The starting design is a 76-residue minibinder of three helices, set against L-2,4-diaminobutyric acid acetyltransferase from Gammaproteobacteria. Every structure and every change in binding described here is computed, and none is measured.

Target: MKIRRPRAADGARVWHLVENSGVLDRNSAYVYLLLCSHFSDTCAIAEQDDQLLGFVTGYRLPERPQTWFVWQVGVSARARGRGLGKRLLHAVLNRHDDLNTIEATVSPSNRASRALFGSIARELHAPLRESDGFESHLFPAAHEDEPALRIGPFSARPTQDRPAGVALPRRQLI

Starting binder: MKSNEEVIKDIYDFLMLAFQLMISPDMSDEELEELYEEYREELEEEAENEEQEELVEELMEEFREMVEEFLRENRQ

Predicted starting complex, target first:
């Protein structure tokens, strides 16, 4: 299995994974073309044998560029039990040692995403805070609230517990 | 109030998505026990009556068995 930065050609496969999930919010395919090309540095895909197994999409907040806003995380059911949601998030974090905060909006009913971000916050030893985010009245049709989850500040660097005589490099992107 | 069928579906969907997103062969037994307890506590806080608490307990045990069987087959 390989985790890497997407390219525009990956957009259609990400779109199909979202469409087939039954649980992720759907978007036009064009959104995934933009995310996989213009924002590829803050996205990641996992693939094996030319099959897309998972992805994360997101971008740096324009006015707070050390904050990574996570739009969607998706993992194929066939890739269960591989820690892939957390591995995808860490792949982007390790690529950018200047990121110190994660934000996302996650509806109250989305227990799995809330648990994922809770787990990441614990691994990063960082506070997790919730605020109003996008309240339901802002949406043009019926929609539950989308509270904002904020994880941070944190350090994305690996620990220095490695054996003496081994340099502790920045993490390599996969 | 949700029907039992709806409660079962909601819990099952959450647990299967957690399996997809977070469960890993690299997790220690201690990490797995902490995860099971965390999920059980959250689901129990949302349970509206004793019947729903029993469903949480049953589904968490089924989930634990499923995860542990998967890990036995996938750890080297």
């Amino acid at each position: 299995m390989k985790i890497r930065r997407p390219r525009a050609a990956d957009g259609a496969r990400v779109w199909h994974l979202v469409e087939n999930s039954g649980v992720l919010d759907r978007n036009s395919a064009y959104v995934y073309l933009l995310l996989c090309s213009h924002f590829s540095d803050t996205c990641a895909i996992a693939e094996q044998d030319d099959q897309l197994l998972g992805f994360v999409t997101g971008y740096r907040l324009p006015e707070r560029p050390q904050t990574w806003f996570v739009w969607q995380v998706g993992v194929s059911a066939r890739a269960r039990g591989r820690g892939l949601g957390k591995r995808l998030l860490h792949a982007v974090l390790n690529r950018h040692d200047d990121l110190n905060t994660i934000e996302a909006t996650v509806s109250p009913s989305n227990r799995a995403s809330r648990a994922l971000f809770g787990s990441i916050a614990r691994e990063l030893h960082a506070p997790l805070r919730e605020s109003d985010g996008f309240e339901s009245h802002l949406f043009p049709a019926a929609h539950e609230d989308e509270p904002a989850l904020r994880i941070g500040p944190f350090s994305a660097r690996p620990t220095q517990d490695r054996p003496a005589g081994v340099a502790l490099p920045r993490r390599q992107l996969i | 109030m949700k029907s039992n069928e709806e409660v079962i579906k909601d819990i099952y969907d959450f647990l299967m998505l957690a399996f997809q997103l977070m469960i890993s062969p690299d997790m220690s037994d201690e990490e797995l026990e902490e995860l099971y307890e965390e999920y059980r506590e959250e689901l129990e806080e949302e349970a509206e009556n004793e019947e729903q608490e029993e469903l949480v307990e049953e589904l968490m045990e089924e989930f634990r068995e499923m995860v542990e069987e998967f890990l036995r087959e996938n750890r080297q």

The binder's first helix and the loop after it lie along target Val23, Val75 and the stretch from Arg80 to Lys86. Its first and second helices meet the target helix carrying Arg111, Ala112, Ala115, Leu116 and Arg122, while its third touches target Gly81. Each round changes binder residues in the parent, the best design so far.

Q: Leu17, in the first helix, rests against target Val23 and Ala112. Is Leu17→Gln expected to enhance or reduce affinity?

A: It is expected to enhance it, and this variant becomes the parent. Gln17 keeps both partners, so the contacts leave the gain unexplained. Perhaps a slim chain with a polar tip suits a partly exposed spot.

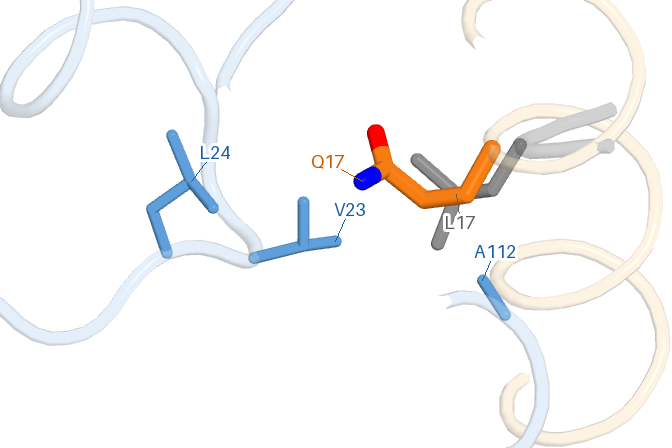
Leu17→Gln beside target Val23, Leu24 and Ala112, with the old side chain gray, the new one orange and target residues blue. Here and below, any dashes link polar atoms that lie close in one sampled model; the discussion ignores those that don't recur across predictions.

Q: Phe19 lies on target Arg80 and Gly81, while in the second helix Tyr39 touches target Ala115 and Glu46 pairs with target Arg111. Do Phe19→Trp, Tyr39→Lys and Glu46→Arg together favour or disfavour binding?

A: They are predicted to disfavour it strongly, and the parent stays. No reliable binding arrangement emerges. Two new positive charges near an arginine-bearing helix may be repelled, though the larger ring could also contribute.

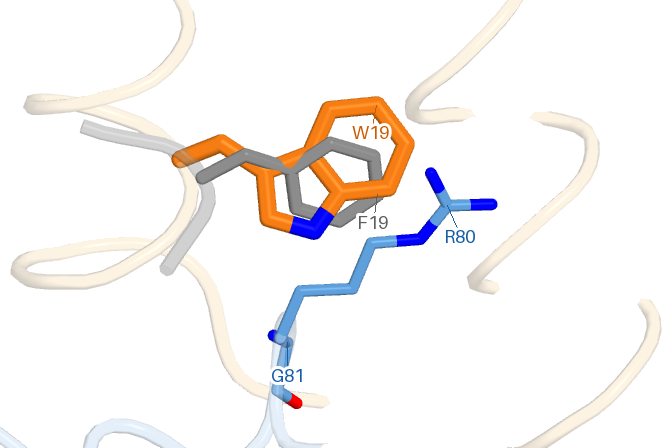
Phe19→Trp overlaid on the parent's pose, with target Arg80 and Gly81.

Q: Asp10 and Glu42, in the first and second helices, only graze target Arg111. Is the variant with Asp10→Asn and Glu42→Arg predicted to be the better binder?

A: No, it is predicted to be far worse, cannot be placed with confidence, and is dropped. Charge acts beyond direct contact, so losing two acids and adding a base near target Arg111 is a plausible cause.

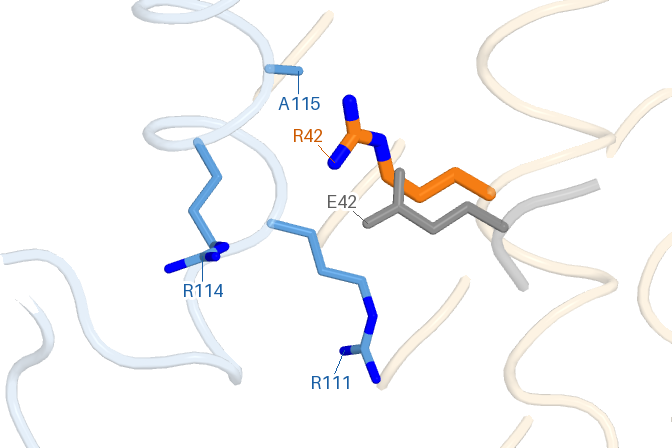
Glu42→Arg near target Arg111, Arg114 and Ala115.

Q: Met22 ends the first helix against target Lys86, Ala115 and Leu116, and loop residue Ser24 brushes target Gly81, Arg82 and Gly83. Should we expect Met22→Ile with Ser24→Asp to raise or lower affinity?

A: The prediction is a rise, and both changes carry forward. Ile22 keeps target Ala115 and Leu116, and Asp24 settles against target Gly83. A compact hydrophobe may fit more neatly, or the acid may suit the basic surroundings; the round cannot separate them.

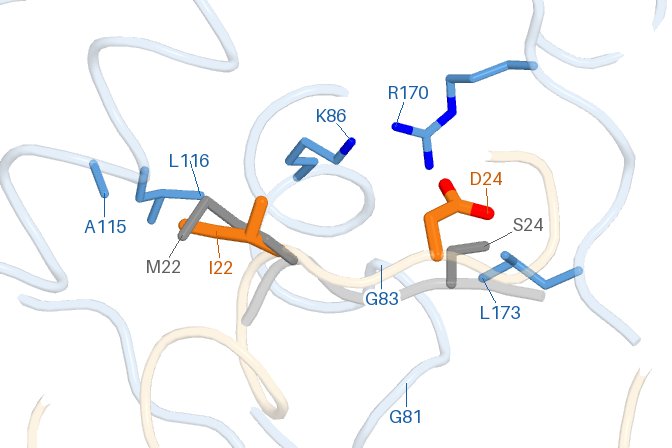
Met22→Ile and Ser24→Asp, with target residues including Gly83, Lys86, Ala115 and Leu116.

Q: Asp13 touches target Val23, Gln17 target Val23 and Ala112, and Ile22 target Ala115 and Leu116. Do Asp13→Ile, Gln17→Met and Ile22→Asp help or hinder binding?

A: They hinder it greatly in the model, leaving no trustworthy pose, and are discarded. One suspect is Asp22, since pressing a charge against nonpolar side chains costs it its surrounding water.

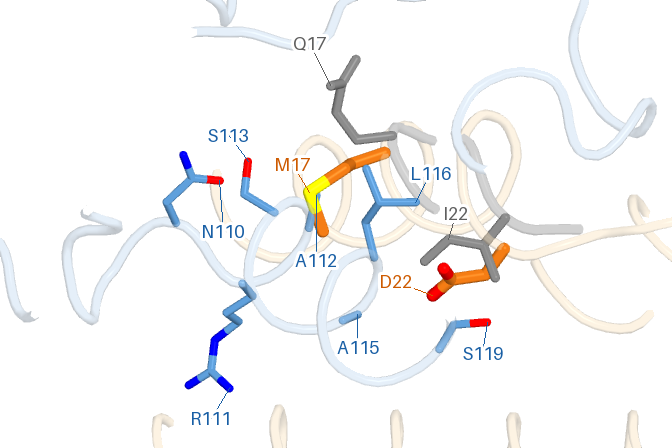
Ile22→Asp and Gln17→Met overlaid on the parent's pose, near target Ala112, Ala115 and Leu116.

Q: Phe14 covers target Arg111 and Ala112, and Phe70, in the third helix, covers target Arg80 and Gly81. Leu21 meets target Val75, Gly85 and Leu116, with backbone hydrogen bonds to target Gly85 and Lys86. Is the Phe14→Lys, Leu21→Ile, Phe70→Leu variant predicted to bind better?

A: No, much worse, and the parent stands. The binder finds no dependable placement. Two rings vanish, a positive charge arrives by target Arg111, and position 21 branches closer to the backbone; any of these could upset the fit.

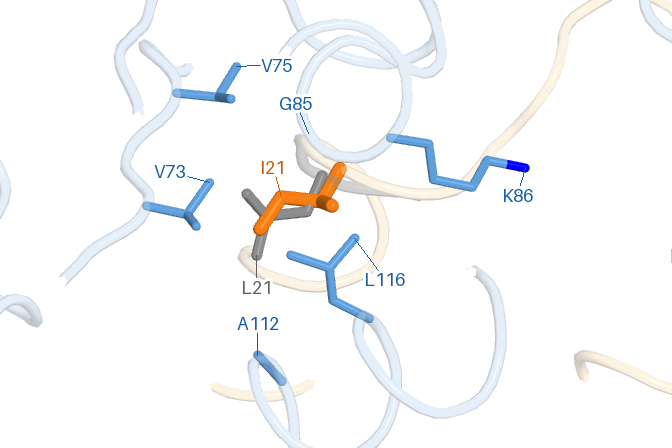
Leu21→Ile overlaid on the parent's pose, among target Val73, Val75, Gly85, Lys86 and Leu116.

Q: Gln17 sits against target Val23 and Ala112. Is Gln17→Tyr expected to enhance or reduce affinity?

A: It is expected to reduce it sharply, so glutamine stays. Tyr17 keeps both partners and reaches target Leu24, while binder Leu21 loses its packing on target Gly85. The rigid ring is probably too bulky for a site that accepts leucine and glutamine.

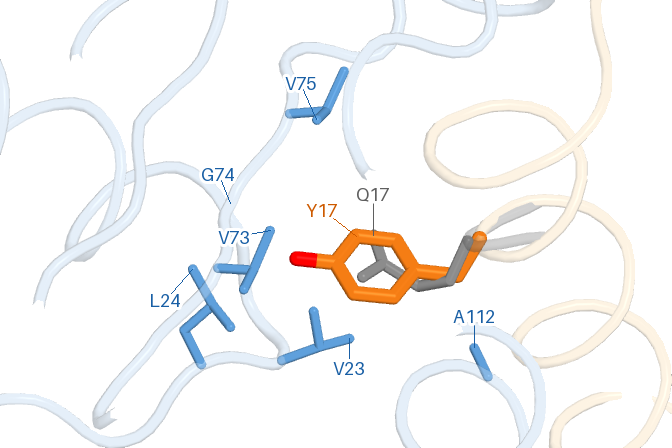
Gln17→Tyr, with target residues including Val23, Leu24 and Ala112.

Q: Glu38, in the second helix, now just skims target Arg122, and Arg75, in the third, has no lasting partner. Do Glu38→Gln and Arg75→Asn favour or disfavour binding?

A: They are predicted to do neither, and are not kept. Gln38 skims the same arginine and Asn75 stays free, suggesting that both positions are peripheral.

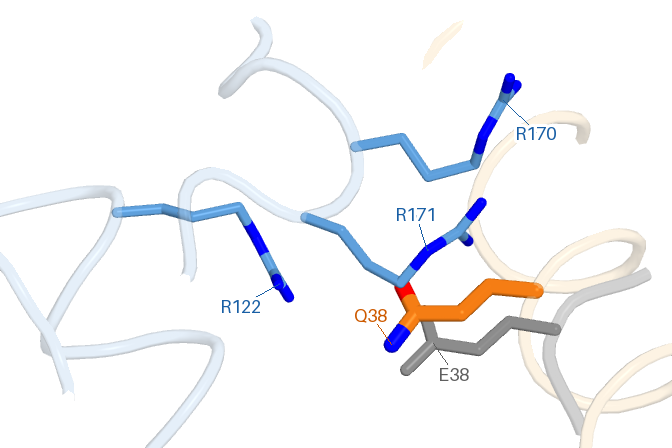
Glu38→Gln near target Arg122, Arg170 and Arg171.

Q: Gln20, in the first helix, hydrogen-bonds to the backbone of target Val75 and also touches target Ser76, Ala77 and Arg80. Ile22 lies on target Ala115 and Leu116, and Glu46 pairs with target Arg111. Do Gln20→Glu, Ile22→Tyr and Glu46→Gln give a better predicted binder?

A: No, a far worse one with no credible pose, so the parent remains. Tyrosine may crowd position 22, glutamate may sit poorly against the target's backbone, and Gln46 cannot form a salt bridge. Their shares are unknown.

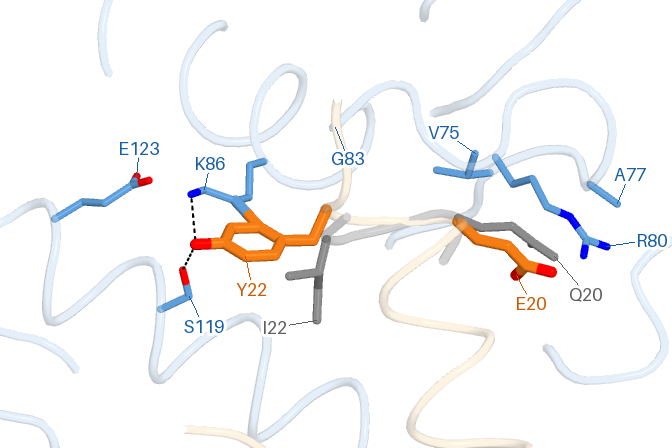
Gln20→Glu and Ile22→Tyr, with target residues including Val75, Arg80, Lys86 and Ser119.

Q: Gln20 makes those same contacts, loop residue Pro25 leans on target Arg82, and Glu42 grazes target Arg111. Are Gln20→Ala, Pro25→Val and Glu42→Ser expected to enhance or reduce affinity?

A: They are expected to enhance it, and all three enter the parent. Ala20 touches only target Val75, Ser42 still grazes target Arg111, and Val25 forms a backbone hydrogen bond with target Gly81. Binder Ile23 and Tyr39 lose their packing on target Gly81 and Ala115, respectively. Valine supplies the backbone NH that proline lacks, and alanine may let the helix settle, though no change is tested alone.

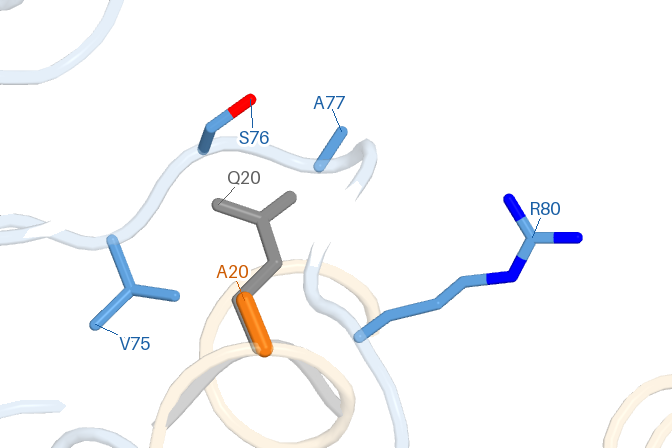
Gln20→Ala beside target Val75, Ser76, Ala77 and Arg80.

Q: Met66, in the third helix, has no consistent target contact. Does Met66→Glu favour or disfavour binding?

A: It does neither in the prediction, and is left behind. Glu66 does form a salt bridge with target Arg80, but an exposed ion pair may only repay the cost of displacing water.

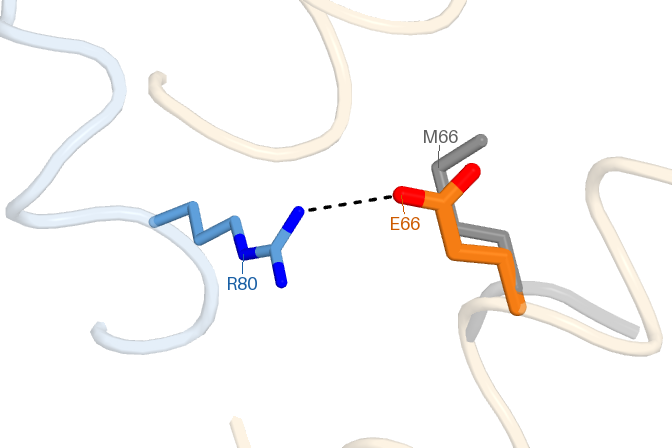
Met66→Glu with target Arg80.

Q: Asp13 touches target Val23, Glu46 now rests against target Arg111, and Phe63, in the third helix, has no regular target partner. Is the Asp13→Gln, Glu46→Asp, Phe63→Tyr variant predicted to be better?

A: No, it is predicted to be comparable, and the parent holds. Gln13 keeps its contact and Tyr63 gains none. Asp46 makes a salt bridge with target Arg111, while binder Leu21 loses its backbone bond to target Lys86, so small effects may cancel.

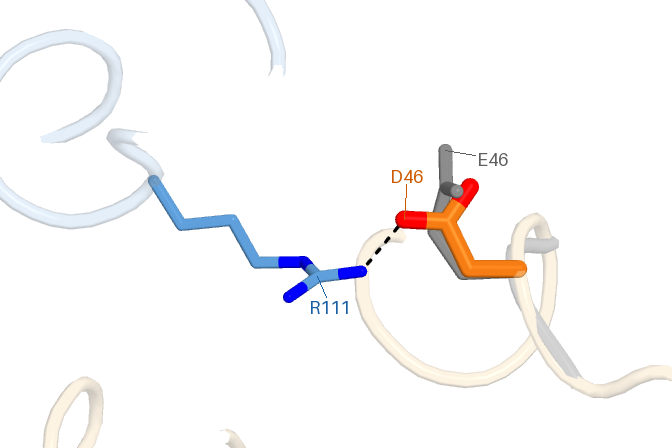
Glu46→Asp beside target Arg111, with the parent overlaid on the variant's pose.

Q: Asp13 still lies against target Val23. Is Asp13→Gln alone expected to raise or lower affinity?

A: Neither is expected, and aspartate stays. Gln13 touches the same valine, so the charge here seems unimportant. Binder Leu21 loses its packing on target Gly85, which suggests that this loss alone does not explain the Tyr17 result.

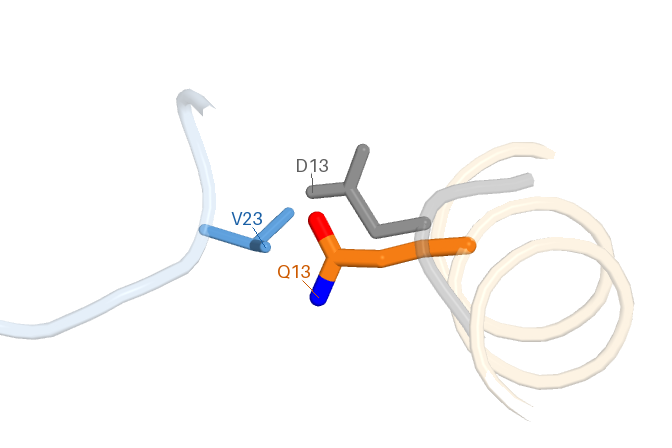
Asp13→Gln with target Val23.

Q: Phe19 and Phe70 both lie on target Arg80 and Gly81, and Ser42 brushes target Arg111. Do Phe19→Trp, Ser42→Asp and Phe70→Trp favour or disfavour binding?

A: They are predicted to disfavour it, and are set aside. Trp19 packs only on target Arg80, though its backbone bond to target Gly81 survives. Trp70 packs only on that glycine, and Asp42 loses touch. Binder Leu21 gives up its packing on target Gly85 and its bond to target Lys86. Two larger rings may pry the binder away from this loop.

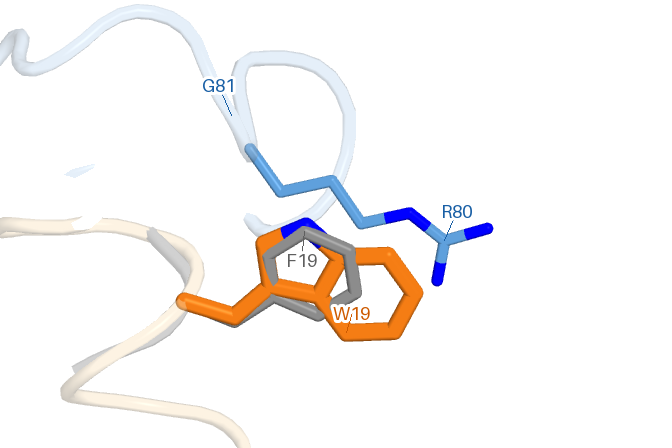
Phe19→Trp against target Arg80 and Gly81.

Q: Neither Tyr12, in the first helix, nor loop residue Ser28 stays in contact with the target. Do Tyr12→Lys and Ser28→Thr make a better predicted binder?

A: No, a comparable one, and the parent is unchanged. Both new side chains remain clear of the target, so an added positive charge seems tolerable this far from it.

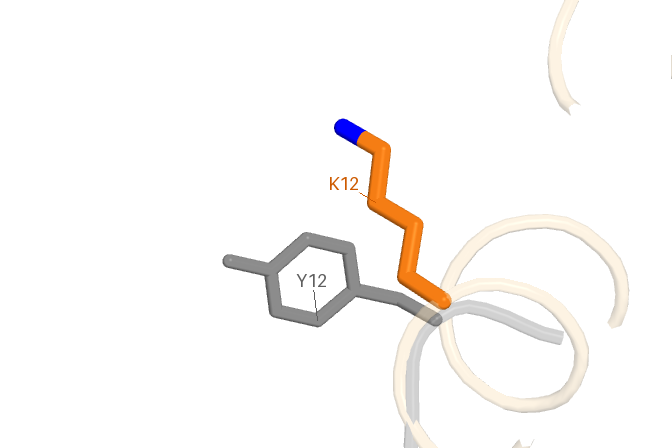
Tyr12→Lys, with no target residue close enough to draw.

Q: Glu41, in the second helix, has no stable target contact. Is Glu41→Ala expected to enhance or reduce affinity?

A: It is expected to do neither, and is not adopted. Ala41 also stays off the interface, which probably explains the indifference.

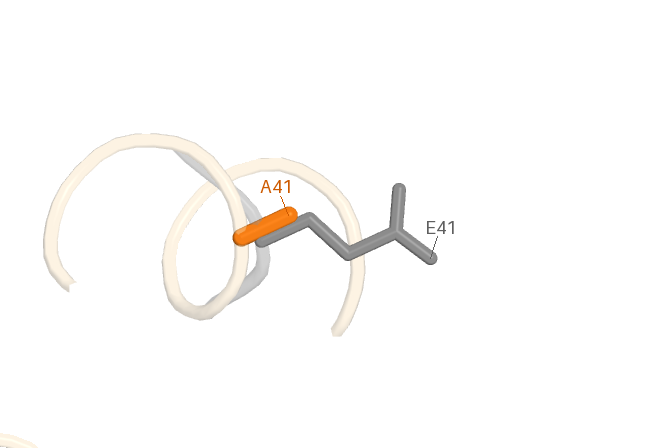
Glu41→Ala, with no target residue within drawing range.

The best design carries Leu17→Gln, Gln20→Ala, Met22→Ile, Ser24→Asp, Pro25→Val and Glu42→Ser. It is predicted to bind far better than the start, with a confidently modelled interface.

Final binder: MKSNEEVIKDIYDFLMQAFALIIDVDMSDEELEELYEEYRESLEEEAENEEQEELVEELMEEFREMVEEFLRENRQ

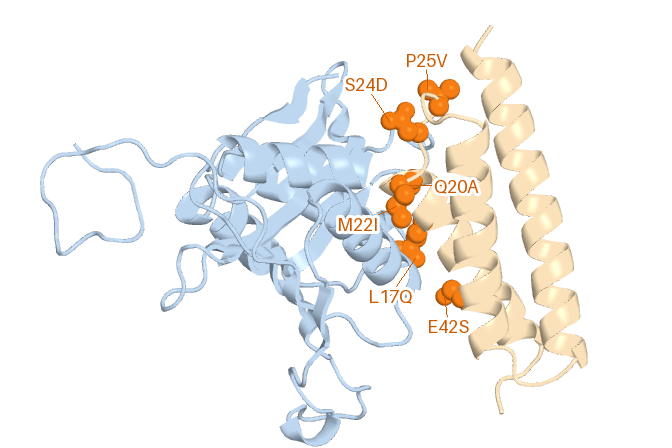
The final complex, with the target pale blue, the binder pale orange and side chains that differ from the start as orange spheres.

The predictions favour a binder that runs its backbone along target Gly81 to Lys86, hydrogen-bonding through positions 19, 21, 23 and 25. Around this they favour snug side chains: slim Gln17 at target Val23 and Ala112, small Ala20 and hydrophobic Leu21 at target Val75, and Ile22 at target Ala115 and Leu116. Phenylalanines complete the fit, at 14 over target Arg111 and Ala112 and at 19 and 70 over target Arg80 and Gly81. Acidic or neutral residues suit the basic rim, as with Asp24, Ser42 and Glu46, though extra salt bridges bring no evident gain.

The clearest thing to avoid is a bulky ring at 17. With less certainty, because these changes come in groups, the predictions also argue against positive charge facing target Arg111, an acid at 20 or 22, tyrosine at 22, and tryptophan at 19 and 70.